The target is limonene-1,2-epoxide hydrolase from Pseudomonadota. Its binding site spans two helical stretches, one rich in acidic residues and the other in alanine, along with nearby loops and strand residues.

Target sequence: MTAPDDITALARRFFDAIEQGDIATVRAIYAPDAVIWHNTDELDSTPAENAEVLQGFIDRIRERRYENRRVDVFPGGFVQQHLLTGLHRNGQRLRLVACIVCRVSNGRITRLDEYFDSAAVAPWRA

Starting antibody Fv: VH: EVQLVQSGAEVKKPGSSVKVSCKASGYTFLDYIISWVRQAPGQGLEWMGEIAPKYGFAYYAQKFQGRVTITADESTSTAYMELSSLRSEDTAVYYCARLLGVMLFVLAYWGQGTLVTVSS VL: NFMLTQPHSVSESPGKTVTISCTRSSGVSNLKRLQWYQQRPGSAPTTVIYRGIVRPSGVPDRFSGSIDSSSNSASLTISGLKTEDEADYYCQSVSFIKFVFVFGGGTKLTVL

The two are predicted to dock like this:
Amino acid sequence: MTAPDDITALARRFFDAIEQGDIATVRAIYAPDAVIWHNTDELDSTPAENAEVLQGFIDRIRERRYENRRVDVFPGGFVQQHLLTGLHRNGQRLRLVACIVCRVSNGRITRLDEYFDSAAVAPWRA
Amino acid sequence: EVQLVQSGAEVKKPGSSVKVSCKASGYTFLDYIISWVRQAPGQGLEWMGEIAPKYGFAYYAQKFQGRVTITADESTSTAYMELSSLRSEDTAVYYCARLLGVMLFVLAYWGQGTLVTVSS
Amino acid sequence: NFMLTQPHSVSESPGKTVTISCTRSSGVSNLKRLQWYQQRPGSAPTTVIYRGIVRPSGVPDRFSGSIDSSSNSASLTISGLKTEDEADYYCQSVSFIKFVFVFGGGTKLTVL
């Protein structure tokens, strides 16, 4: 079981890596058999599949920020609530309120469940 | 009942433009993405692009970038696809289709299709 | 950045079983996000399988989808073939790097 302070540090590293466009660090934080899931499609994805999604996100969105991070640690994981903001390559500033629940084992994320309003994600895809 | 009703067939000359309409009903228009797909005679399906009507946000396949414009009019629940600088190879049936959900990449509901013939 | 390859045509007799393959050329396999469409002559396509294996309401249970991650392929299987199944069948997936839809070239099913 990962200590609470280590879980807090892991959450910080993970989202900071995405802000920085550092997919290699994101991949390293996922356990090899990690499962990534979103309420918008309710499908399980592998780290490799999620990395494709993240690459597209980083390519389209500049100035990515996870604002107002609220992290609550529980035995074996954490919940982070935040406002994700960014600048789309088309000049539009975007916002997405989200909640992410992660399971953690041996200092790695073994499961990530992300929840947000499905309709609000549409401009982020373009 | 979800319905997508498209404008009628058109005959166009090379170099001109065509604008096809797709009127949606039976659902909340602003909540769903509409894609445009074409099919040349005897050929397969080819994705052209899409729009998120709530945000007016369109995204295009690279092949059509610069020639296609996809728009939406919330007040009439209608999406439009305009293709410019028409060539004979643009002769095709053009479909609008609604995705099942924003992150559900399933073309769940299709319009009846609009034949655009480009001939001199 | 990837292609979906289907056989150009398949044929089989009424009552028999046919399988149509769809192979992804490269990249990370995400065949759980692959759809199958049926298009009868003169008609718009309709969904017969989505997410690789799920059958929409109203589609006969003789239609089924399967995924073979080891060969980076998906298959549509139609058992108990009927003459009404004669149609073109397309697989479709999406590139999450560019968020573009990719269609297979289509398979013409003839029921002899």
């Amino acid at each position: 079981m990962t200590a609470p302070d280590d879980i807090t540090a892991l959450a910080r590293r993970f989202f900071d890596a995405i802000e920085q466009g550092d997919i290699a660090t994101v991949r390293a934080i996922y356990a090899p058999d990690a499962v990534i899931w979103h309420n918008t499609d309710e499908l399980d994805s592998t780290p490799a599949e999620n990395a494709e999604v993240l690459q597209g996100f980083i390519d389209r969105i500049r100035e990515r920020r996870y604002e107002n991070r609220r992290v609550d640690v529980f035995p074996g994981g954490f919940v982070q609530q935040h406002l994700l903001t960014g600048l789309h390559r088309n000049g539009q500033r975007l916002r997405l309120v989200a909640c992410i629940v992660c399971r953690v084992s041996n200092g790695r994320i073994t499961r990530l469940d992300e929840y947000f309003d499905s309709a609000a994600v549409a401009p982020w895809r373009a | 009942e979800v319905q997508l009703v498209q404008s009628g067939a058109e005959v166009k000359k090379p170099g001109s433009s065509v604008k096809v309409s797709c009127k949606a009903s039976g659902y909340t228009f602003l909540d769903y993405i509409i894609s445009w797909v074409r099919q040349a005679p005897g050929q397969g399906l080819e994705w052209m692009g899409e729009i998120a009507p709530k945000y007016g946000f369109a995204y295009y396949a690279q092949k059509f970038q610069g020639r296609v414009t996809i728009t939406a009019d919330e007040s009439t629940s209608t999406a439009y696809m305009e293709l410019s600088s028409l060539r004979s190879e643009d002769t095709a049936v053009y479909y609008c289709a609604r995705l099942l959900g924003v992150m559900l990449f399933v073309l769940a509901y299709w319009g009846q299709g609009t034949l655009v013939t480009v001939s001199s | 950045n990837f292609m979906l390859t289907q056989p150009h045509s398949v044929s089989e007799s009424p009552g028999k079983t046919v399988t149509i393959s769809c192979t992804r050329s490269s990249g990370v396999s995400n065949l759980k996000r692959l759809q199958w469409y049926q298009q009868r002559p003169g008609s718009a396509p309709t969904t017969v399988i989505y997410r690789g294996i799920v059958r929409p309401s109203g589609v006969p249970d003789r239609f089924s989808g399967s995924i073979d991650s080891s060969s980076n392929s998906a298959s549509l299987t139609i058992s108990g073939l009927k003459t009404e199944d004669e149609a073109d069948y397309y697989c479709q997936s999406v590139s999450f790097i560019k968020f573009v839809f990719v269609f297979g070239g289509g398979t013409k099913l003839t029921v002899l």

Numbering is sequential along each chain, with no antibody scheme applied. Every structure and effect on binding here comes from computation, not experiment. Each round mutates the incumbent, the best design so far.

What consequence does heavy-chain p.Phe105Tyr + light-chain p.Ile97Leu have for binding? None; predicted binding is about the same. Either ring at heavy-chain position 105 rests against target Arg125. The light-chain leucine meets target Gln55 where isoleucine meets Glu52, and light-chain Phe99 loses contact with target Arg60. Both mutations largely preserve side-chain character, which may explain the tie. The starting design remains the incumbent.

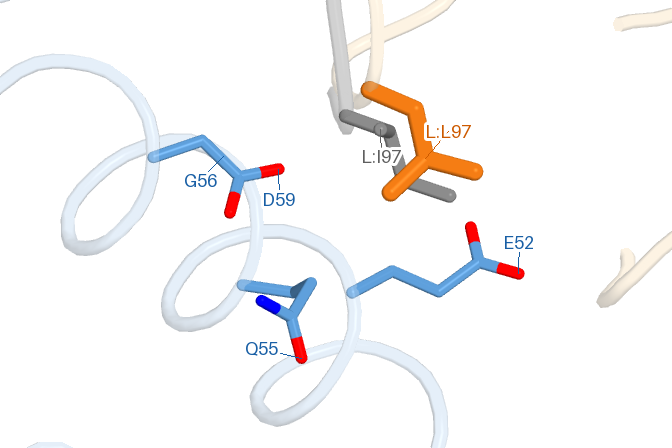
Light-chain p.Ile97Leu is shown with the old side chain gray, the new one orange, and target Glu52, Gln55, Gly56 and Asp59 blue. Each close-up shows one of several predicted models, with close polar atoms joined by dashes; the text follows the consensus of the predictions, so the two can differ.

Is binding worse or better with heavy-chain p.Leu104Ile? Better, by prediction, and the mutation is carried forward. Both isomers lie against target Asp41, in a loop, while neighboring heavy-chain Met103 loses its contact with target Arg125. Branching closer to the backbone may suit this spot, but the contacts alone do not explain the gain.

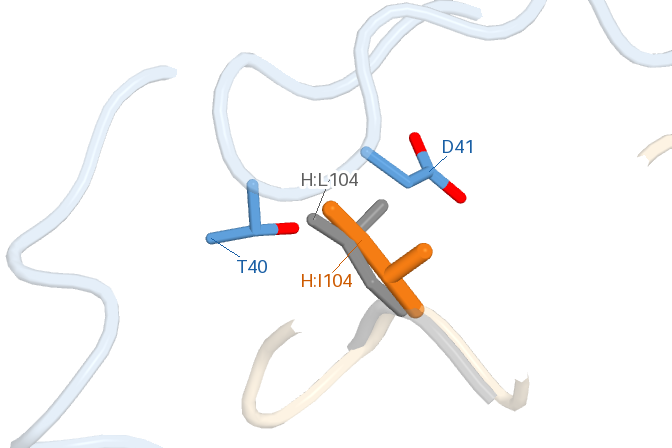
Heavy-chain p.Leu104Ile appears beside target Thr40 and Asp41.

Would you keep the heavy-chain p.Tyr55Leu variant or drop it? Either way; modelled binding hardly shifts, so the incumbent stays. In CDR-H2, tyrosine covers target Ala122 and Pro123, whereas leucine reaches only Pro123. A smaller nonpolar side chain seems sufficient against this helical patch.

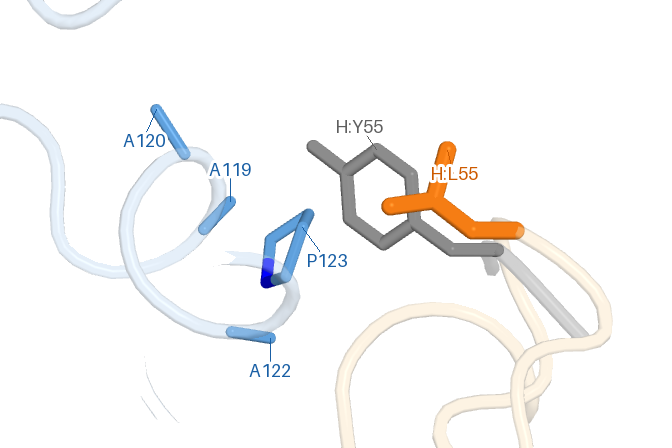
Heavy-chain p.Tyr55Leu is drawn with target Ala119, Ala120, Ala122 and Pro123.

Gain, loss or no change from heavy-chain p.Met103His + light-chain p.Phe99Tyr? A large predicted loss, and neither is retained. In CDR-H3, histidine keeps methionine's contacts with target Thr40 and Val121 and adds Phe116. In CDR-L3, tyrosine stays against target Arg125 and adds a hydrogen bond to it, but gives up Arg60.

Elsewhere, heavy-chain Tyr55 reaches target Ala119, and light-chain Phe96 gains a backbone hydrogen bond to target Arg60. Heavy-chain Ile33 and Val102, however, part from target Arg125 and Val121, respectively. A rigid, polar histidine may fit poorly where flexible methionine sits, though either mutation could be responsible.

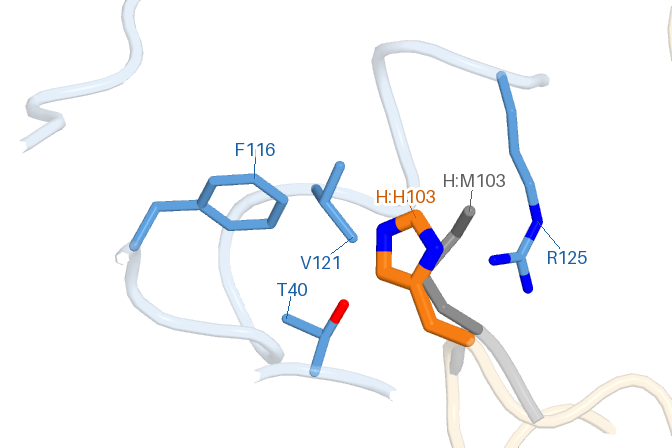
Heavy-chain p.Met103His is shown among target Thr40, Phe116, Val121 and Arg125.

Could you check whether heavy-chain p.Glu50Trp gives the target a stronger partner than the incumbent? No, the predicted partner is far weaker, and glutamate stays. This CDR-H2 residue forms a salt bridge with target Arg125. Tryptophan removes the negative charge and adds bulk, either of which could hurt. The variant cannot be placed reliably on the target, so its contacts are unknown.

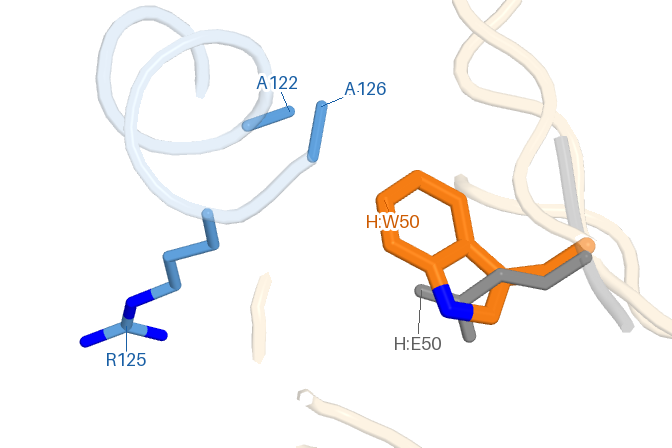
Heavy-chain p.Glu50Trp appears with target Ala122, Arg125 and Ala126.

What does heavy-chain p.Glu50Tyr do to binding? Predicted binding becomes much weaker, and the incumbent stands. Tyrosine can form hydrogen bonds but cannot reproduce glutamate's salt bridge to target Arg125, and again no dependable bound arrangement emerges. The two substitutions together suggest that the charge matters, although both also introduce a large ring.

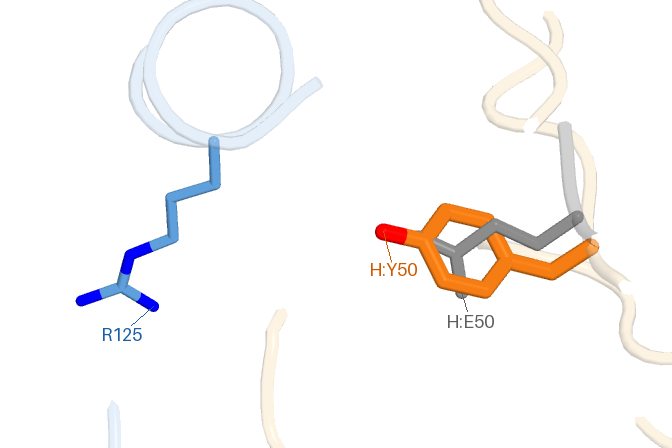
Heavy-chain p.Glu50Tyr is drawn beside target Arg125.

Does binding get worse or better with light-chain p.Phe99Met? Better, as computed, and methionine joins the incumbent. Phenylalanine touches target Arg60 and Arg125; methionine keeps only Arg125. Meanwhile, heavy-chain Tyr55 gains a hydrogen bond to the backbone of target Ala119, and heavy-chain Phe57 loses target Ala126. A flexible side chain may fit along the arginine more comfortably and let the neighboring loops settle.

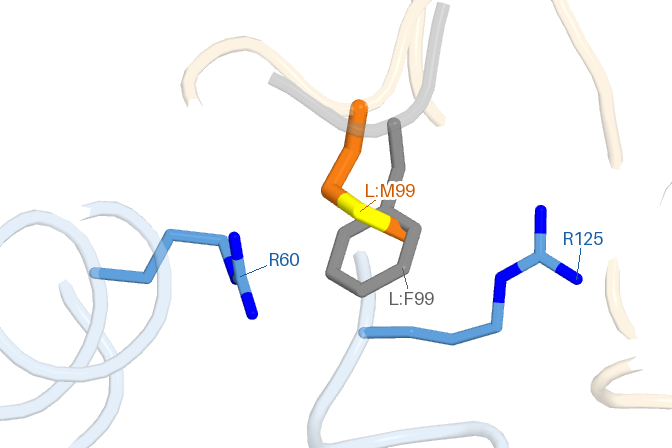
Light-chain p.Phe99Met is shown with target Arg60 and Arg125.

Should light-chain p.Phe96Asn be kept or dropped? Either would do; expected binding is similar, so phenylalanine stays. Asparagine preserves the ring's contact with target Val53 and also meets Glu52, forming a hydrogen bond to it. Light-chain Ile97 gains a backbone hydrogen bond to target Arg60, and light-chain Met99 reaches target Val53. However, light-chain Arg33 loses its contact with target Leu43 and its hydrogen bond to target Ser45. Gains along the helix plausibly offset losses at the loop.

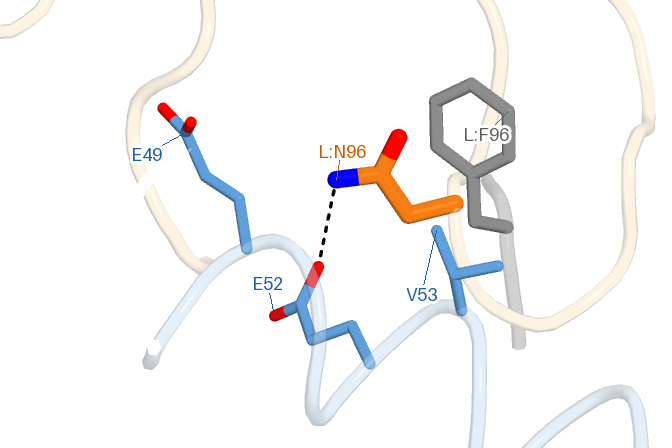
Light-chain p.Phe96Asn appears near target Glu49, Glu52 and Val53.

Is there a gain, a loss or no change from heavy-chain p.Met103Tyr + light-chain p.Met99Gln? A large loss in modelled binding, so both methionines remain. In the incumbent, heavy-chain Met103 nestles against target Thr40 and Val121, and light-chain Met99 against target Arg125. The variant's placement is too uncertain to assign new contacts. Both pairs that put a ring at heavy-chain position 103 fare badly, hinting at limited room, but each also makes light-chain position 99 more polar.

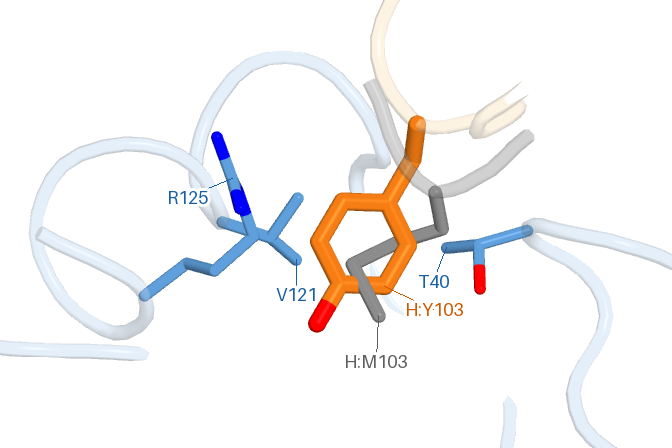
Heavy-chain p.Met103Tyr is drawn with target Thr40, Val121 and Arg125.

Does heavy-chain p.Phe57Ser give the target a stronger partner than the incumbent? No, an equivalent one by prediction, and it is not adopted. Phenylalanine lies across target Gln92 and Pro123, while serine only grazes Pro123. Losing the ring costs little, suggesting that these contacts contribute modestly at most.

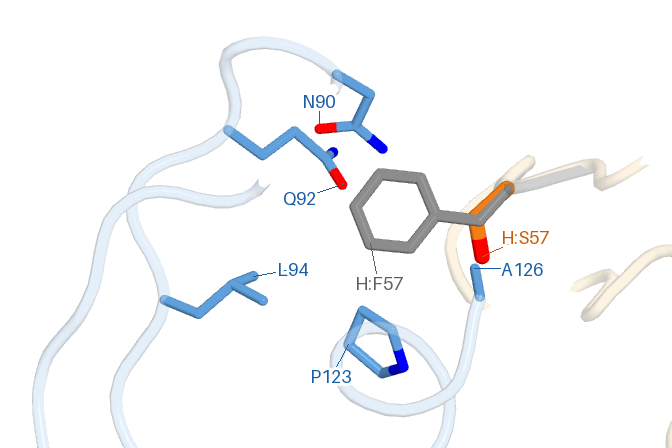
Heavy-chain p.Phe57Ser is shown with target Asn90, Gln92, Leu94, Pro123 and Ala126.

What effect does heavy-chain p.Ile33Leu have on binding? Essentially none is predicted, and isoleucine stays. Both isomers reach from CDR-H1 to target Arg125, so either shape appears adequate there. Light-chain Asn30 loses contact with target Glu49 without an evident net penalty.

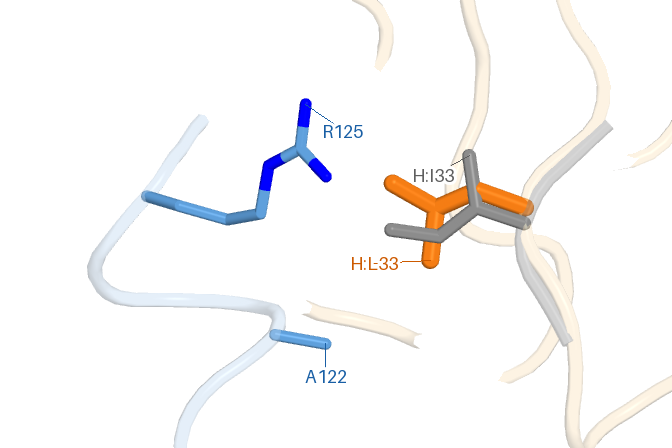
Heavy-chain p.Ile33Leu appears beside target Ala122 and Arg125.

Is binding worse or better with light-chain p.Phe96Tyr? Neither; computed binding is about unchanged, and the incumbent holds. Both rings lean on target Val53, and the added hydroxyl finds no new partner, which is consistent with the tie.

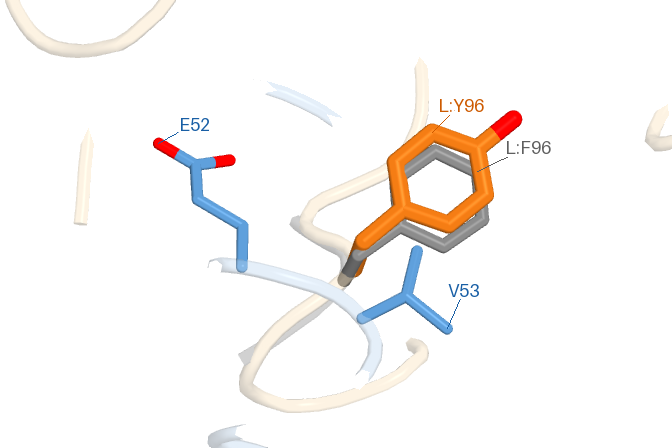
Light-chain p.Phe96Tyr is drawn near target Glu52 and Val53.

Would you keep or drop heavy-chain p.Ala52Ile + light-chain p.Ser95Asp? Keep it; predicted binding improves, and both mutations enter the incumbent. Alanine scarcely reaches target Ala122, whereas isoleucine sits against it, and heavy-chain Tyr55 gives up that contact. Heavy-chain Met103 regains target Arg125, and light-chain Ile97 adds target Gln55. Neither serine nor aspartate at light-chain position 95 touches the target consistently. Fuller nonpolar packing is a plausible explanation, but the aspartate could act through charge or loop shape, so the credit belongs to the pair.

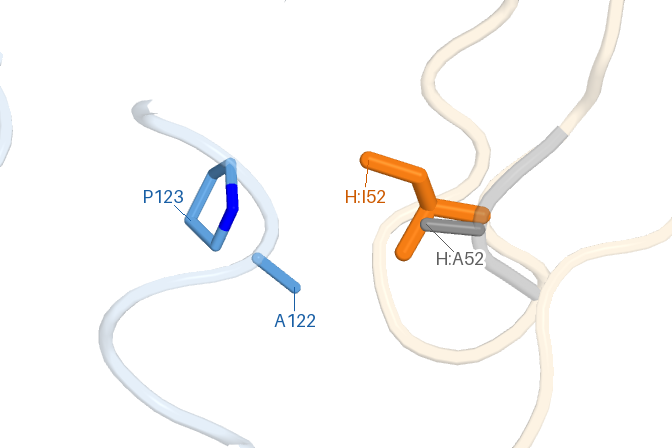
Heavy-chain p.Ala52Ile is shown beside target Ala122 and Pro123.

Gain, loss or no change from heavy-chain p.Phe57Tyr? No appreciable change is predicted, so phenylalanine remains. Tyrosine retains the contacts with target Gln92 and Pro123 and adds a hydrogen bond to Gln92. That bond may merely replace one with water, at a position that also tolerates serine.

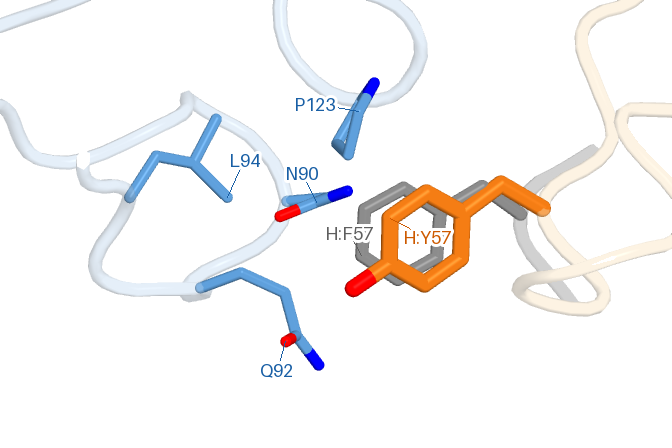
Heavy-chain p.Phe57Tyr appears with target Asn90, Gln92, Leu94 and Pro123.

The best design of the series carries heavy-chain p.Ala52Ile + p.Leu104Ile and light-chain p.Ser95Asp + p.Phe99Met. It is predicted to bind far better than the start, with a confidently modelled interface.

Its sequence: VH: EVQLVQSGAEVKKPGSSVKVSCKASGYTFLDYIISWVRQAPGQGLEWMGEIIPKYGFAYYAQKFQGRVTITADESTSTAYMELSSLRSEDTAVYYCARLLGVMIFVLAYWGQGTLVTVSS VL: NFMLTQPHSVSESPGKTVTISCTRSSGVSNLKRLQWYQQRPGSAPTTVIYRGIVRPSGVPDRFSGSIDSSSNSASLTISGLKTEDEADYYCQSVDFIKMVFVFGGGTKLTVL

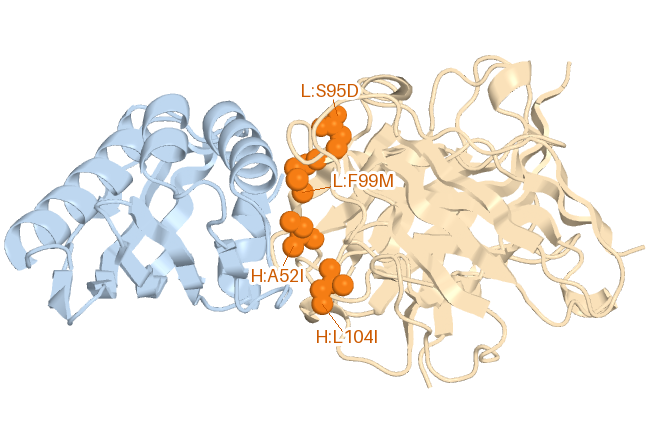
The whole final complex shows the target in pale blue and the binder in pale orange, with side chains that differ from the start as orange spheres.

The predictions favor a binder that surrounds target Arg125, with a salt bridge from heavy-chain Glu50 and nonpolar support from heavy-chain Ile33, Met103 and Phe105 and light-chain Met99. They prefer methionine to phenylalanine at that last position, isoleucine to leucine at heavy-chain position 104 beside target Asp41, and heavy-chain Ile52 against target Ala122 in combination with light-chain Asp95. Light-chain Arg24, Lys32 and Arg33 pair with target Glu52, Glu49 and Asp41, respectively, although no round tests them.

Heavy-chain positions 55 and 57 and light-chain position 96 tolerate the alternatives tried, and extra hydrogen bonds from the latter two bring no computed benefit. The predictions argue most strongly against replacing heavy-chain Glu50 with a bulky neutral ring, or combining a ring at heavy-chain position 103 with a more polar residue at light-chain position 99.